# Nanobody design review: an XRE family transcriptional regulator

The target is an XRE family transcriptional regulator from Bacillota.

Target sequence: MLRLRQERQQRGLTQVKLSGMTGIASTDISAIENGWKRPYPGWKKRIAKALGVYGPKADQLFEEIR

Starting nanobody, numbered sequentially along the chain: QVQLVESGGGLVQAGGSLRLSCGASGTSGFIYNMGWYRQASGKQRELVASIFSVGYTRYADSVKGRFTISRDNAKNTVYLQMNSLKPEDTAVYYCKADIARGIDSYDYWGQGTQVTVSS

Predicted starting complex, target first:
């Protein structure tokens, strides 16, 4: 499971809402969060912006937590 | 060719109001985020406010309660209502649009509009 799920949930955002904010299908967001799909660099950028996460913390979104 | 045109800047007394507008043209793709940044003389450009296509907004702490961002998706236009202006709000204000095309993300900037708040 990626840190992305935790950070999204902490902000009260559903996968559907994040999908609307980024233009990424909610099924792809689910697959990314579960570690089943590696996001494209442009998707990482859009997701980070939607969460308001910048710099090194943006890269950490896509790291597995333990 | 993507083009962002800002308007509404000017000189205003402290406590006054201004409304900025920014129209995006020549867009190909999905404008998922639009916003306003500002740069005061000698300082780094900072986020003022942004709004996503689904209406989710984000504000700098220094402008919360005084500034309101809104968006007309049909016109690809973003607005910044600036109330209770302070001399510290003096800066060049830049419009930004973040556009998704396929799997990519592109950032576009306007040329800026000057806002000057006199004490």
């Amino acid at each position: 499971m990626l840190r992305l799920r935790q950070e999204r949930q902490q902000r009260g955002l559903t996968q559907v809402k994040l999908s609307g904010m980024t233009g990424i299908a909610s099924t792809d967001i689910s697959a990314i969060e579960n570690g089943w799909k590696r996001p494209y660099p442009g998707w990482k950028k859009r997701i980070a912006k939607a969460l308001g996460v910048y710099g090194p913390k943006a890269d950490q979104l896509f790291e597995e937590i333990r | 060719q993507v083009q962002l045109v800002e308007s509404g800047g000017g000189l205003v007394q402290a406590g006054g109001s201004l409304r900025l507008s920014c129209g995006a043209s020549g867009t190909s793709g999905f404008i998922y985020n639009m916003g306003w940044y500002r740069q005061a003389s000698g300082k780094q450009r900072e986020l003022v406010a942004s709004i996503f296509s689904v209406g989710y907004t984000r504000y700098a702490d220094s402008v919360k309660g005084r500034f309101t961002i809104s968006r007309d998706n049909a016109k690809n236009t973003v607005y910044l209502q600036m109330n209770s202006l302070k001399p510290e709000d003096t800066a060049v204000y830049y419009c930004k649009a973040d556009i998704a095309r396929g799997i990519d993300s592109y950032d576009y900037w306007g040329q800026g509009t000057q806002v000057t708040v006199s004490s």

All structures and binding effects described here are computed predictions, not measurements.

## G102D and D104I

Together, G102D and D104I in CDR3 are expected to hurt binding relative to the starting nanobody, which remains the parent. Both positions originally hydrogen-bond to target R46 through their backbones. D102 keeps its bond, but I104 only grazes the arginine, and binder S105 stops packing against target K45 and R46. A looser hold on R46 may outweigh the new hydrogen bonds to target G42 and K49.

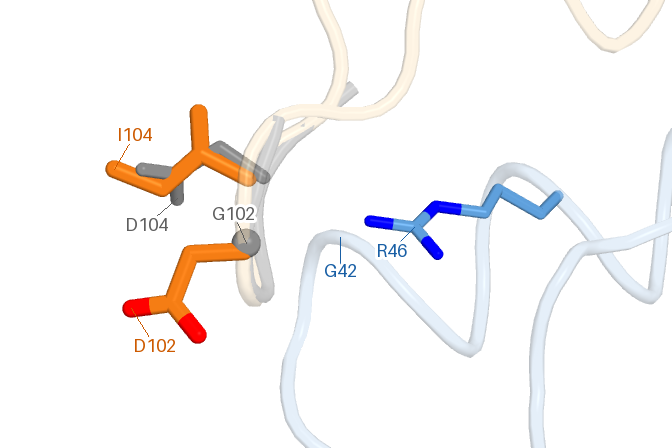
G102D and D104I beside target G42 and R46, with old side chains in gray, new ones in orange and target residues in blue. Only one of the repeated predictions is pictured each time, with dashes for its possible hydrogen bonds; some don't hold up in repeat predictions, and the text doesn't count them.

## R58L, G102N and S105F

Combining R58L in CDR2 with G102N and S105F in CDR3 is expected to hurt greatly. In the parent, R58 hydrogen-bonds to the backbone of target K49 and A50, which a leucine side chain cannot do, while G102 and S105 meet target R46. The design has no reliable modelled placement, so the cause stays open.

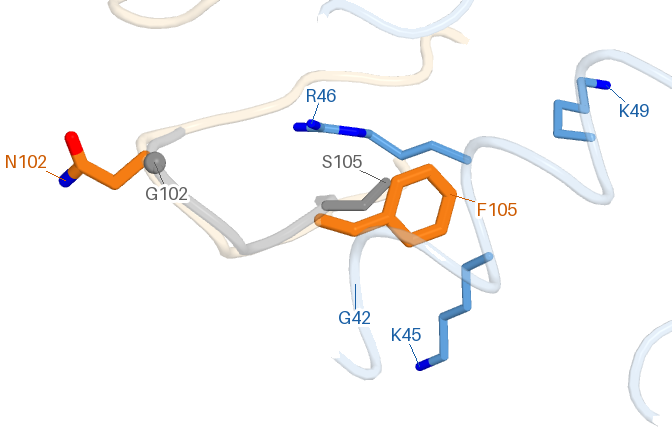
S105F and G102N with target G42, K45, R46 and K49.

## R58H and S105Y

R58H with S105Y is also expected to hurt badly, and again no dependable binding arrangement emerges. Histidine may be too short to reach the target backbone as arginine does, or tyrosine too bulky for serine's place against target K45 and R46.

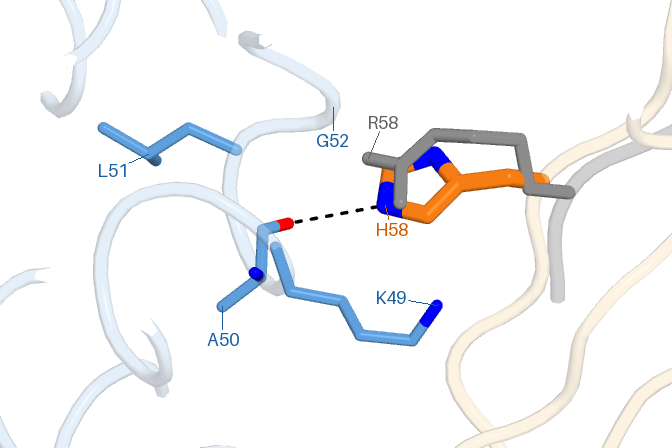
R58H near target K49, A50, L51 and G52.

## V54I, D104S and D107S

This design pairs V54I in CDR2 with D104S and D107S in CDR3, a set expected to hurt severely. The parent's V54 rests on target G20 and M21, and its D107 forms salt bridges with target K45 and K49. The new contacts are uncertain, but removing acidic side chains beside this basic surface is a plausible cost.

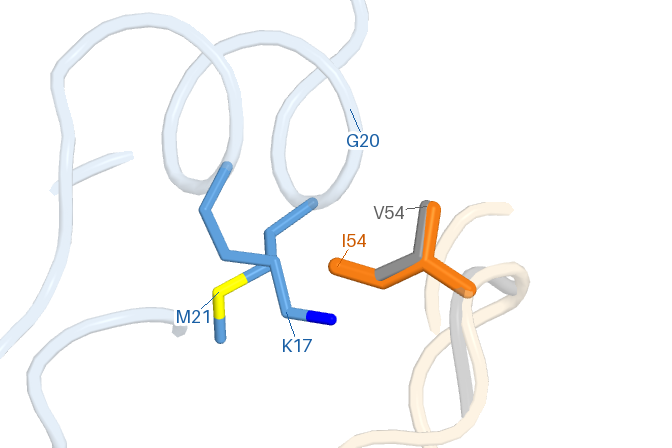
V54I laid onto the parent's pose, with target K17, G20 and M21.

## F52E, D98Q and S105D

F52E in CDR2, together with D98Q and S105D in CDR3, is expected to hurt a great deal. F52E puts a charge where a ring lay against target M21, K49 and A50, and D98Q removes an acid paired with target K49. The complex cannot be modelled with confidence, and no single mutation can be blamed.

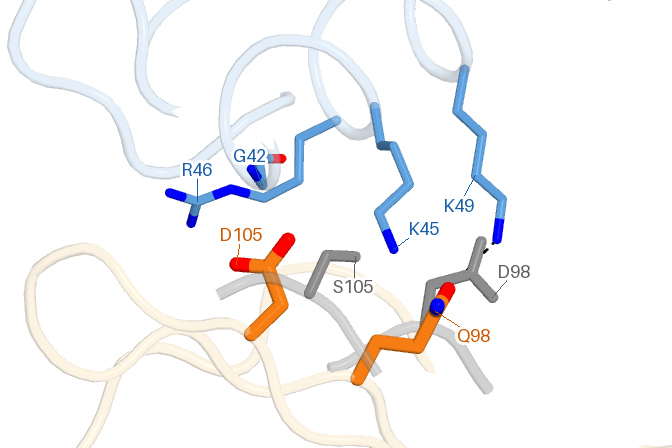
S105D and D98Q alongside target G42, K45, R46 and K49.

## V54I and I103H

V54I and the CDR3 mutation I103H are jointly expected to help, and this design becomes the parent. I54 keeps valine's contacts with target G20 and M21 and extends to K17. H103 lies against target Y40 and W43, as isoleucine did. The added nonpolar reach at 54 may explain the gain, though histidine could also suit its aromatic neighbours.

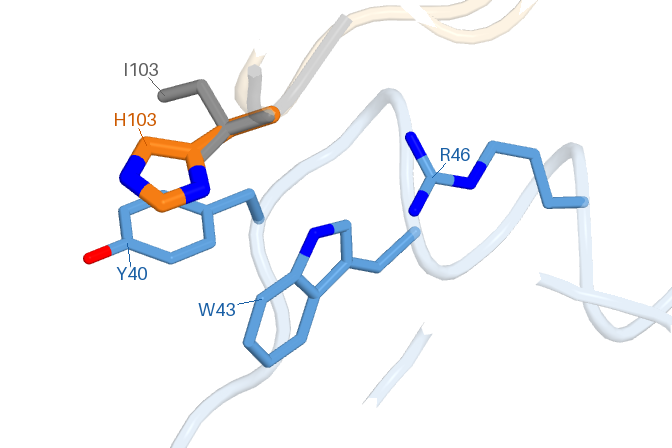
I103H next to target Y40, W43 and R46.

## S105D

On its own, S105D is expected to help, and it is carried forward. Aspartate retains serine's packing against target K45 and R46, adds G42 and forms a salt bridge with K49. Binder D107 loses its salt bridges and binder Y32 leaves K49, so the net gain suggests that 105 is a particularly good place for negative charge along this basic helix.

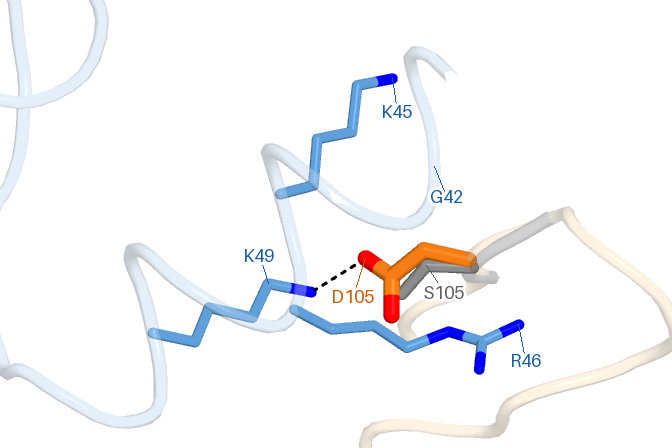
S105D among target G42, K45, R46 and K49.

## R58I and H103D

Introducing R58I and H103D is expected to hurt. I58 gives up arginine's hydrogen bonds to the backbone of target K49 and A50 and scarcely reaches that surface. D103 stays against target Y40 and W43 and gains a hydrogen bond to W43. The contacts point toward position 58 as the cost, without isolating it.

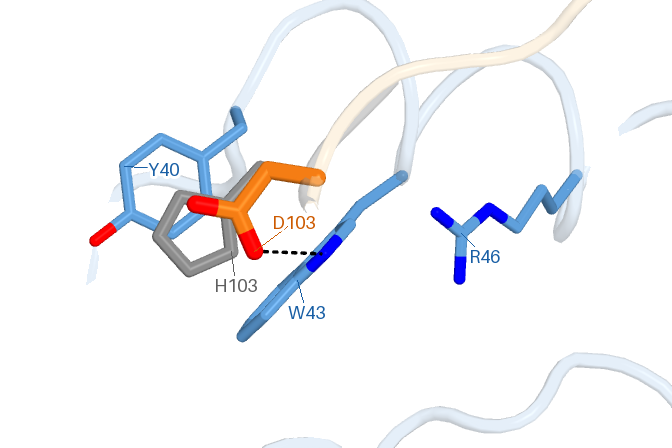
H103D with target Y40, W43 and R46.

## Y32L and H103R

The CDR1 mutation Y32L, made with H103R, is expected to hurt substantially. L32 still meets target R46 and adds T22, while R103 keeps target Y40 but loses W43. Binder F30 and A100 also come away from target G23 and R46, respectively. Lost packing and extra positive charge near a basic helix could both contribute.

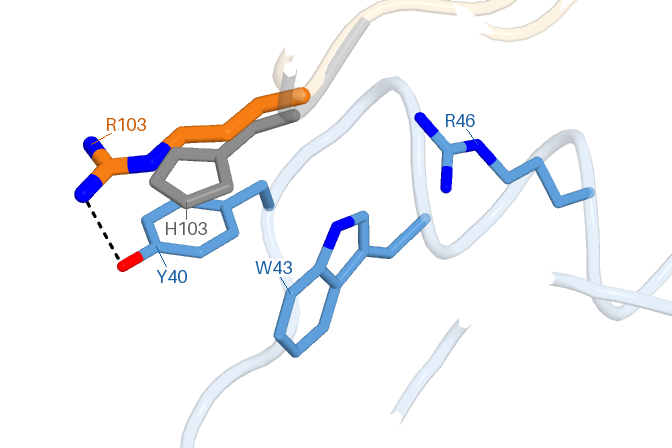
H103R beside target Y40, W43 and R46.

## S53H, R58Y and D107E

S53H and R58Y in CDR2, plus D107E in CDR3, are expected to help, and all three pass into the parent. Where R58 bonded to the backbone of target K49 and A50, Y58 bonds to that of A50 and G52 and packs against both. The longer E107 turns a marginal contact with target K49 into packing and a salt bridge. S53 only brushed target G20, and H53 has no consistent partner, so the other two mutations seem the likelier contributors.

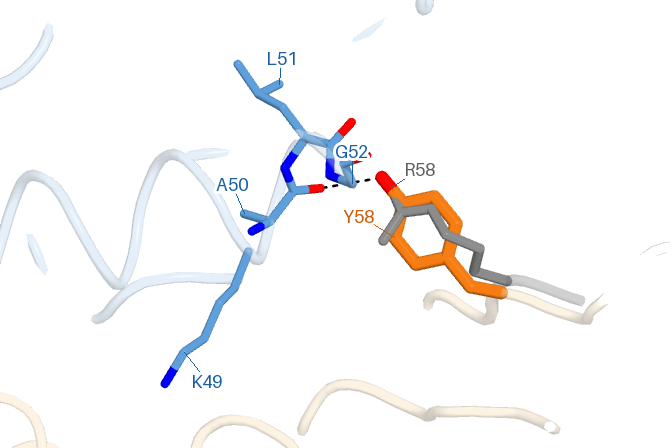
R58Y with target K49, A50, L51 and G52.

## I54L

The single mutation I54L is expected to hurt. Isoleucine covers target K17, G20 and M21, whereas leucine keeps only G20. Because the two are equal in size, the position of the branch probably determines how well the side chain fits this helix.

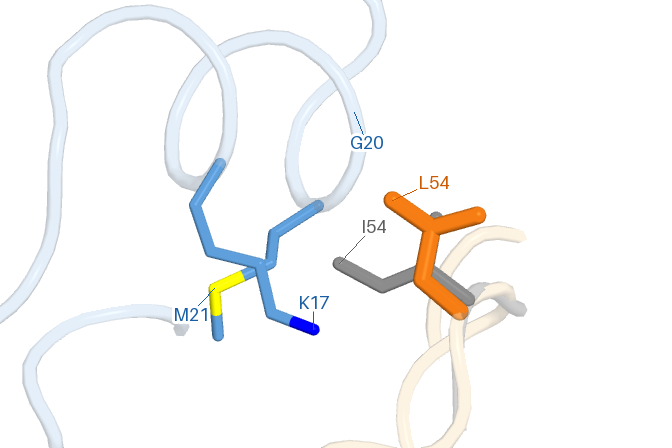
I54L near target K17, G20 and M21.

## K96L and A100M

In CDR3, K96L and A100M together are expected to hurt. L96 removes a positive charge near target K49, and M100 extends alanine's contact with target R46 to T22 and G23. Both look useful locally, but binder F30 loses target G23 and binder D105 loses its salt bridge to K49. Methionine may be displacing F30, although the two mutations' effects cannot be separated.

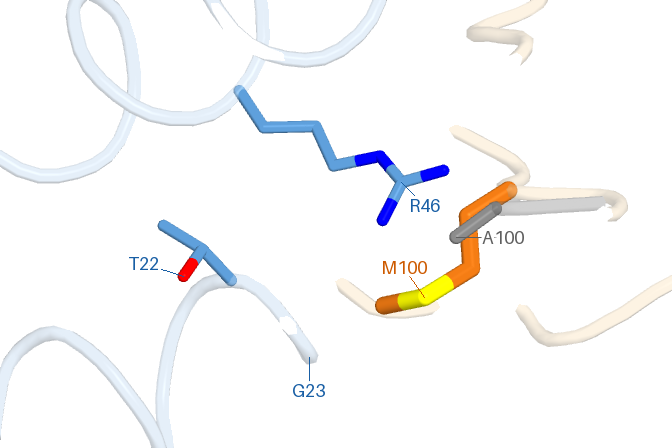
A100M beside target T22, G23 and R46.

## F52M

F52M alone is expected to hurt sharply. Methionine touches target M21 and A50 just as phenylalanine does, and the shifts elsewhere, including lost packing between binder E107 and target K49, do not readily explain so large an effect. A flat, rigid ring may fill this space better than a flexible chain.

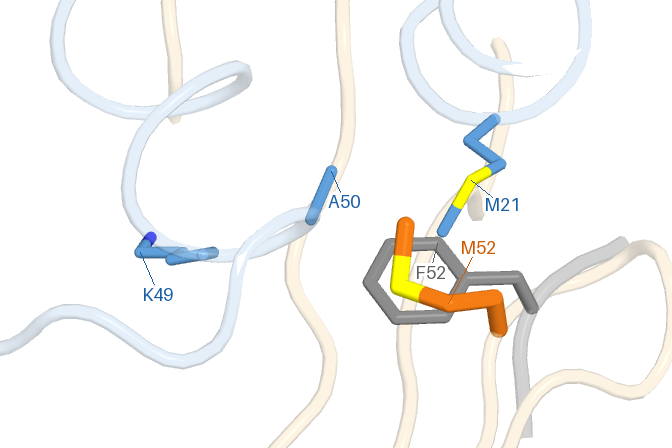
F52M with target M21, K49 and A50.

## F30Y and F52V

Making F30Y in CDR1 along with F52V is expected to hurt greatly. Y30 stays on target G23 and adds a hydrogen bond to the backbone of G20. V52 still meets target M21 and A50, but binder I54 slips off target G20 and binder E107 no longer packs against K49. The smaller valine may support the surrounding interface poorly.

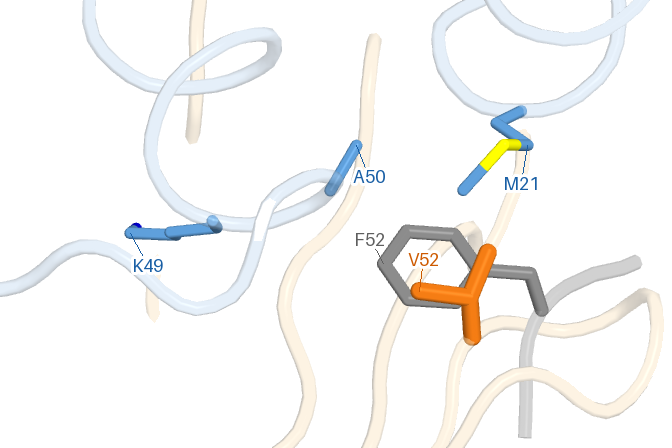
F52V, from the double mutant, near target M21, K49 and A50.

## F52V

Without F30Y, F52V is still expected to hurt greatly. Valine again keeps target M21 and A50, with the same packing losses at binder I54 and E107. This mutation is therefore enough for a large predicted penalty, which supports a need for the ring and leaves the effect of F30Y unresolved.

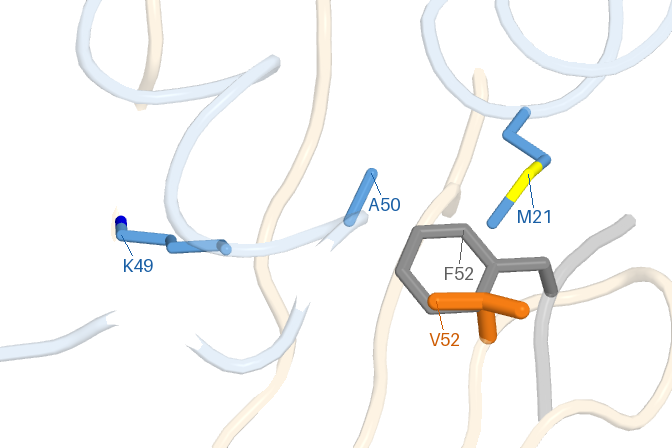
F52V alone, with target M21, K49 and A50.

## Y58R, D105S and E107D

Restoring three starting residues through Y58R, D105S and E107D is expected to hurt. R58 hydrogen-bonds to the backbone of target K49 and A50 but lacks tyrosine's packing. S105 loses target G42 and the salt bridge to K49, while D107 keeps its bridge without packing against that lysine. The result supports the parent's three residues as a group.

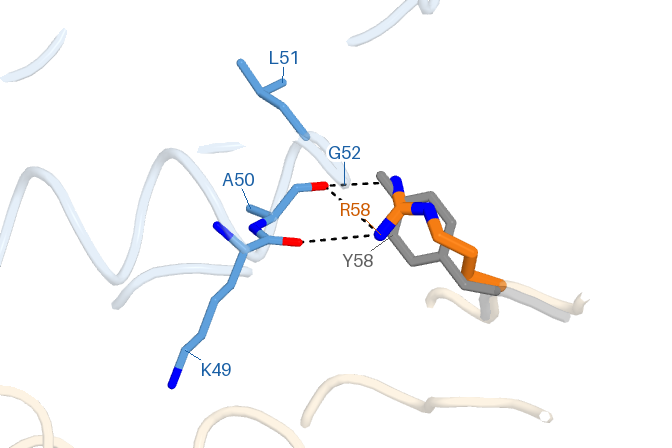
Y58R alongside target K49, A50, L51 and G52.

## Y58W and H103Y

The larger rings of Y58W and H103Y are expected to hurt. W58 spreads onto target R11 and L51 and keeps the hydrogen bond to the A50 backbone, but loses the one to G52. Y103 meets target Y40 and W43, as histidine does. Broader packing may not repay the lost bond, though the cost could also lie at 103.

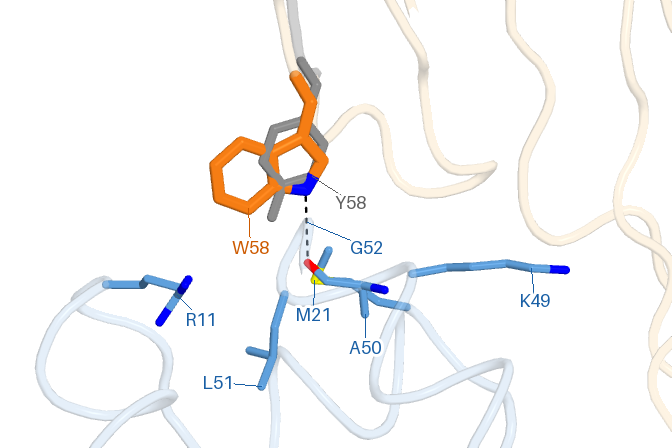
Y58W among target R11, M21, K49, A50, L51 and G52.

## Y58N

By itself, Y58N is expected to hurt. Tyrosine's packing and hydrogen bonds at target A50 and G52 disappear, and nothing lasting replaces them. Asparagine can donate hydrogen bonds, but it is probably too short to reach the end of this target helix.

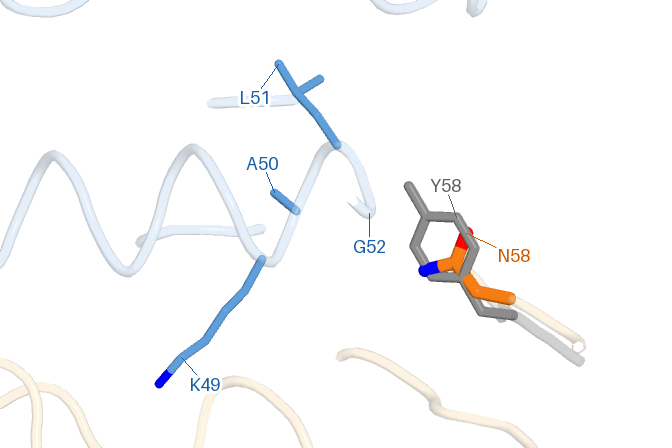
Y58N near target K49, A50, L51 and G52.

## Y32R and A100W

Y32R combined with A100W is expected to hurt severely. The parent's Y32 lies against target R46 and hydrogen-bonds to K49, whereas R32 finds no stable partner, perhaps because those residues repel it. W100 adds target M21, T22 and G23 to alanine's contact with R46, while binder F30 loses G23 and binder I54 loses G20. As with methionine, bulk at 100 may crowd its neighbours.

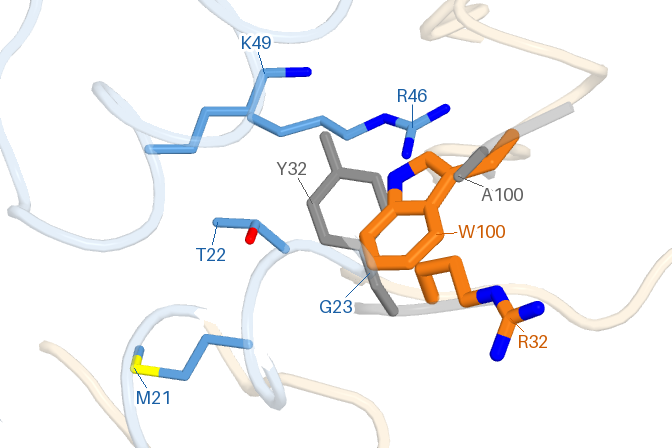
A100W and Y32R with target M21, T22, G23, R46 and K49.

## S53H, V54I, R58Y, I103H, S105D and D107E

The best design overall carries these six mutations. Together they are expected to help binding greatly relative to the starting nanobody, and the interface is predicted with confidence.

Final sequence: QVQLVESGGGLVQAGGSLRLSCGASGTSGFIYNMGWYRQASGKQRELVASIFHIGYTYYADSVKGRFTISRDNAKNTVYLQMNSLKPEDTAVYYCKADIARGHDDYEYWGQGTQVTVSS

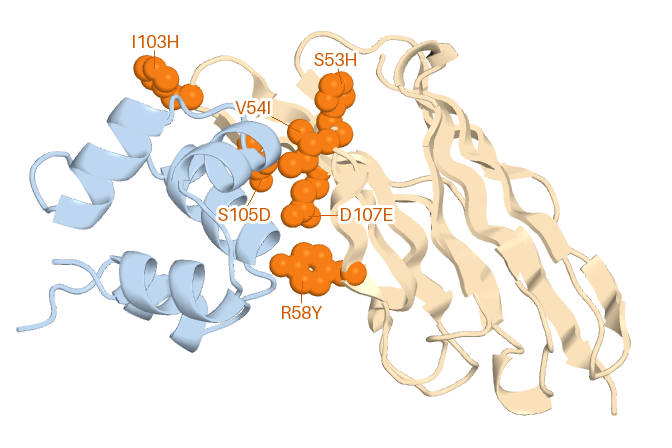
The whole final complex, with the target in pale blue, the binder in pale orange and side chains that differ from the start as orange spheres.

## What this target wants from a binder

Around target M21 and A50, the predictions favor closely fitted nonpolar packing from CDR2. Binder F52 is the clearest case, since methionine and valine each carry a large predicted cost. Isoleucine is preferred to leucine at 54, and the unvaried Y56 covers target L13 and M21. At 58, the favored residue is tyrosine, which both packs and hydrogen-bonds at target A50 and G52.

Along the target's basic helix, the predictions favor an acidic CDR3, with binder D98, D105 and E107 pairing with target K49. Only D105 is supported by a single mutation. Binder Y32, A100 and the backbones of G102 and D104 hold target R46, while binder H103 lies against target Y40 and W43.

The predictions argue against losing the ring at 52 or putting a short side chain at 58. More tentatively, because the evidence comes from combined mutations, they also disfavor stripping acids from CDR3, placing arginine at 32 or 103, and adding bulk at 100 or 105.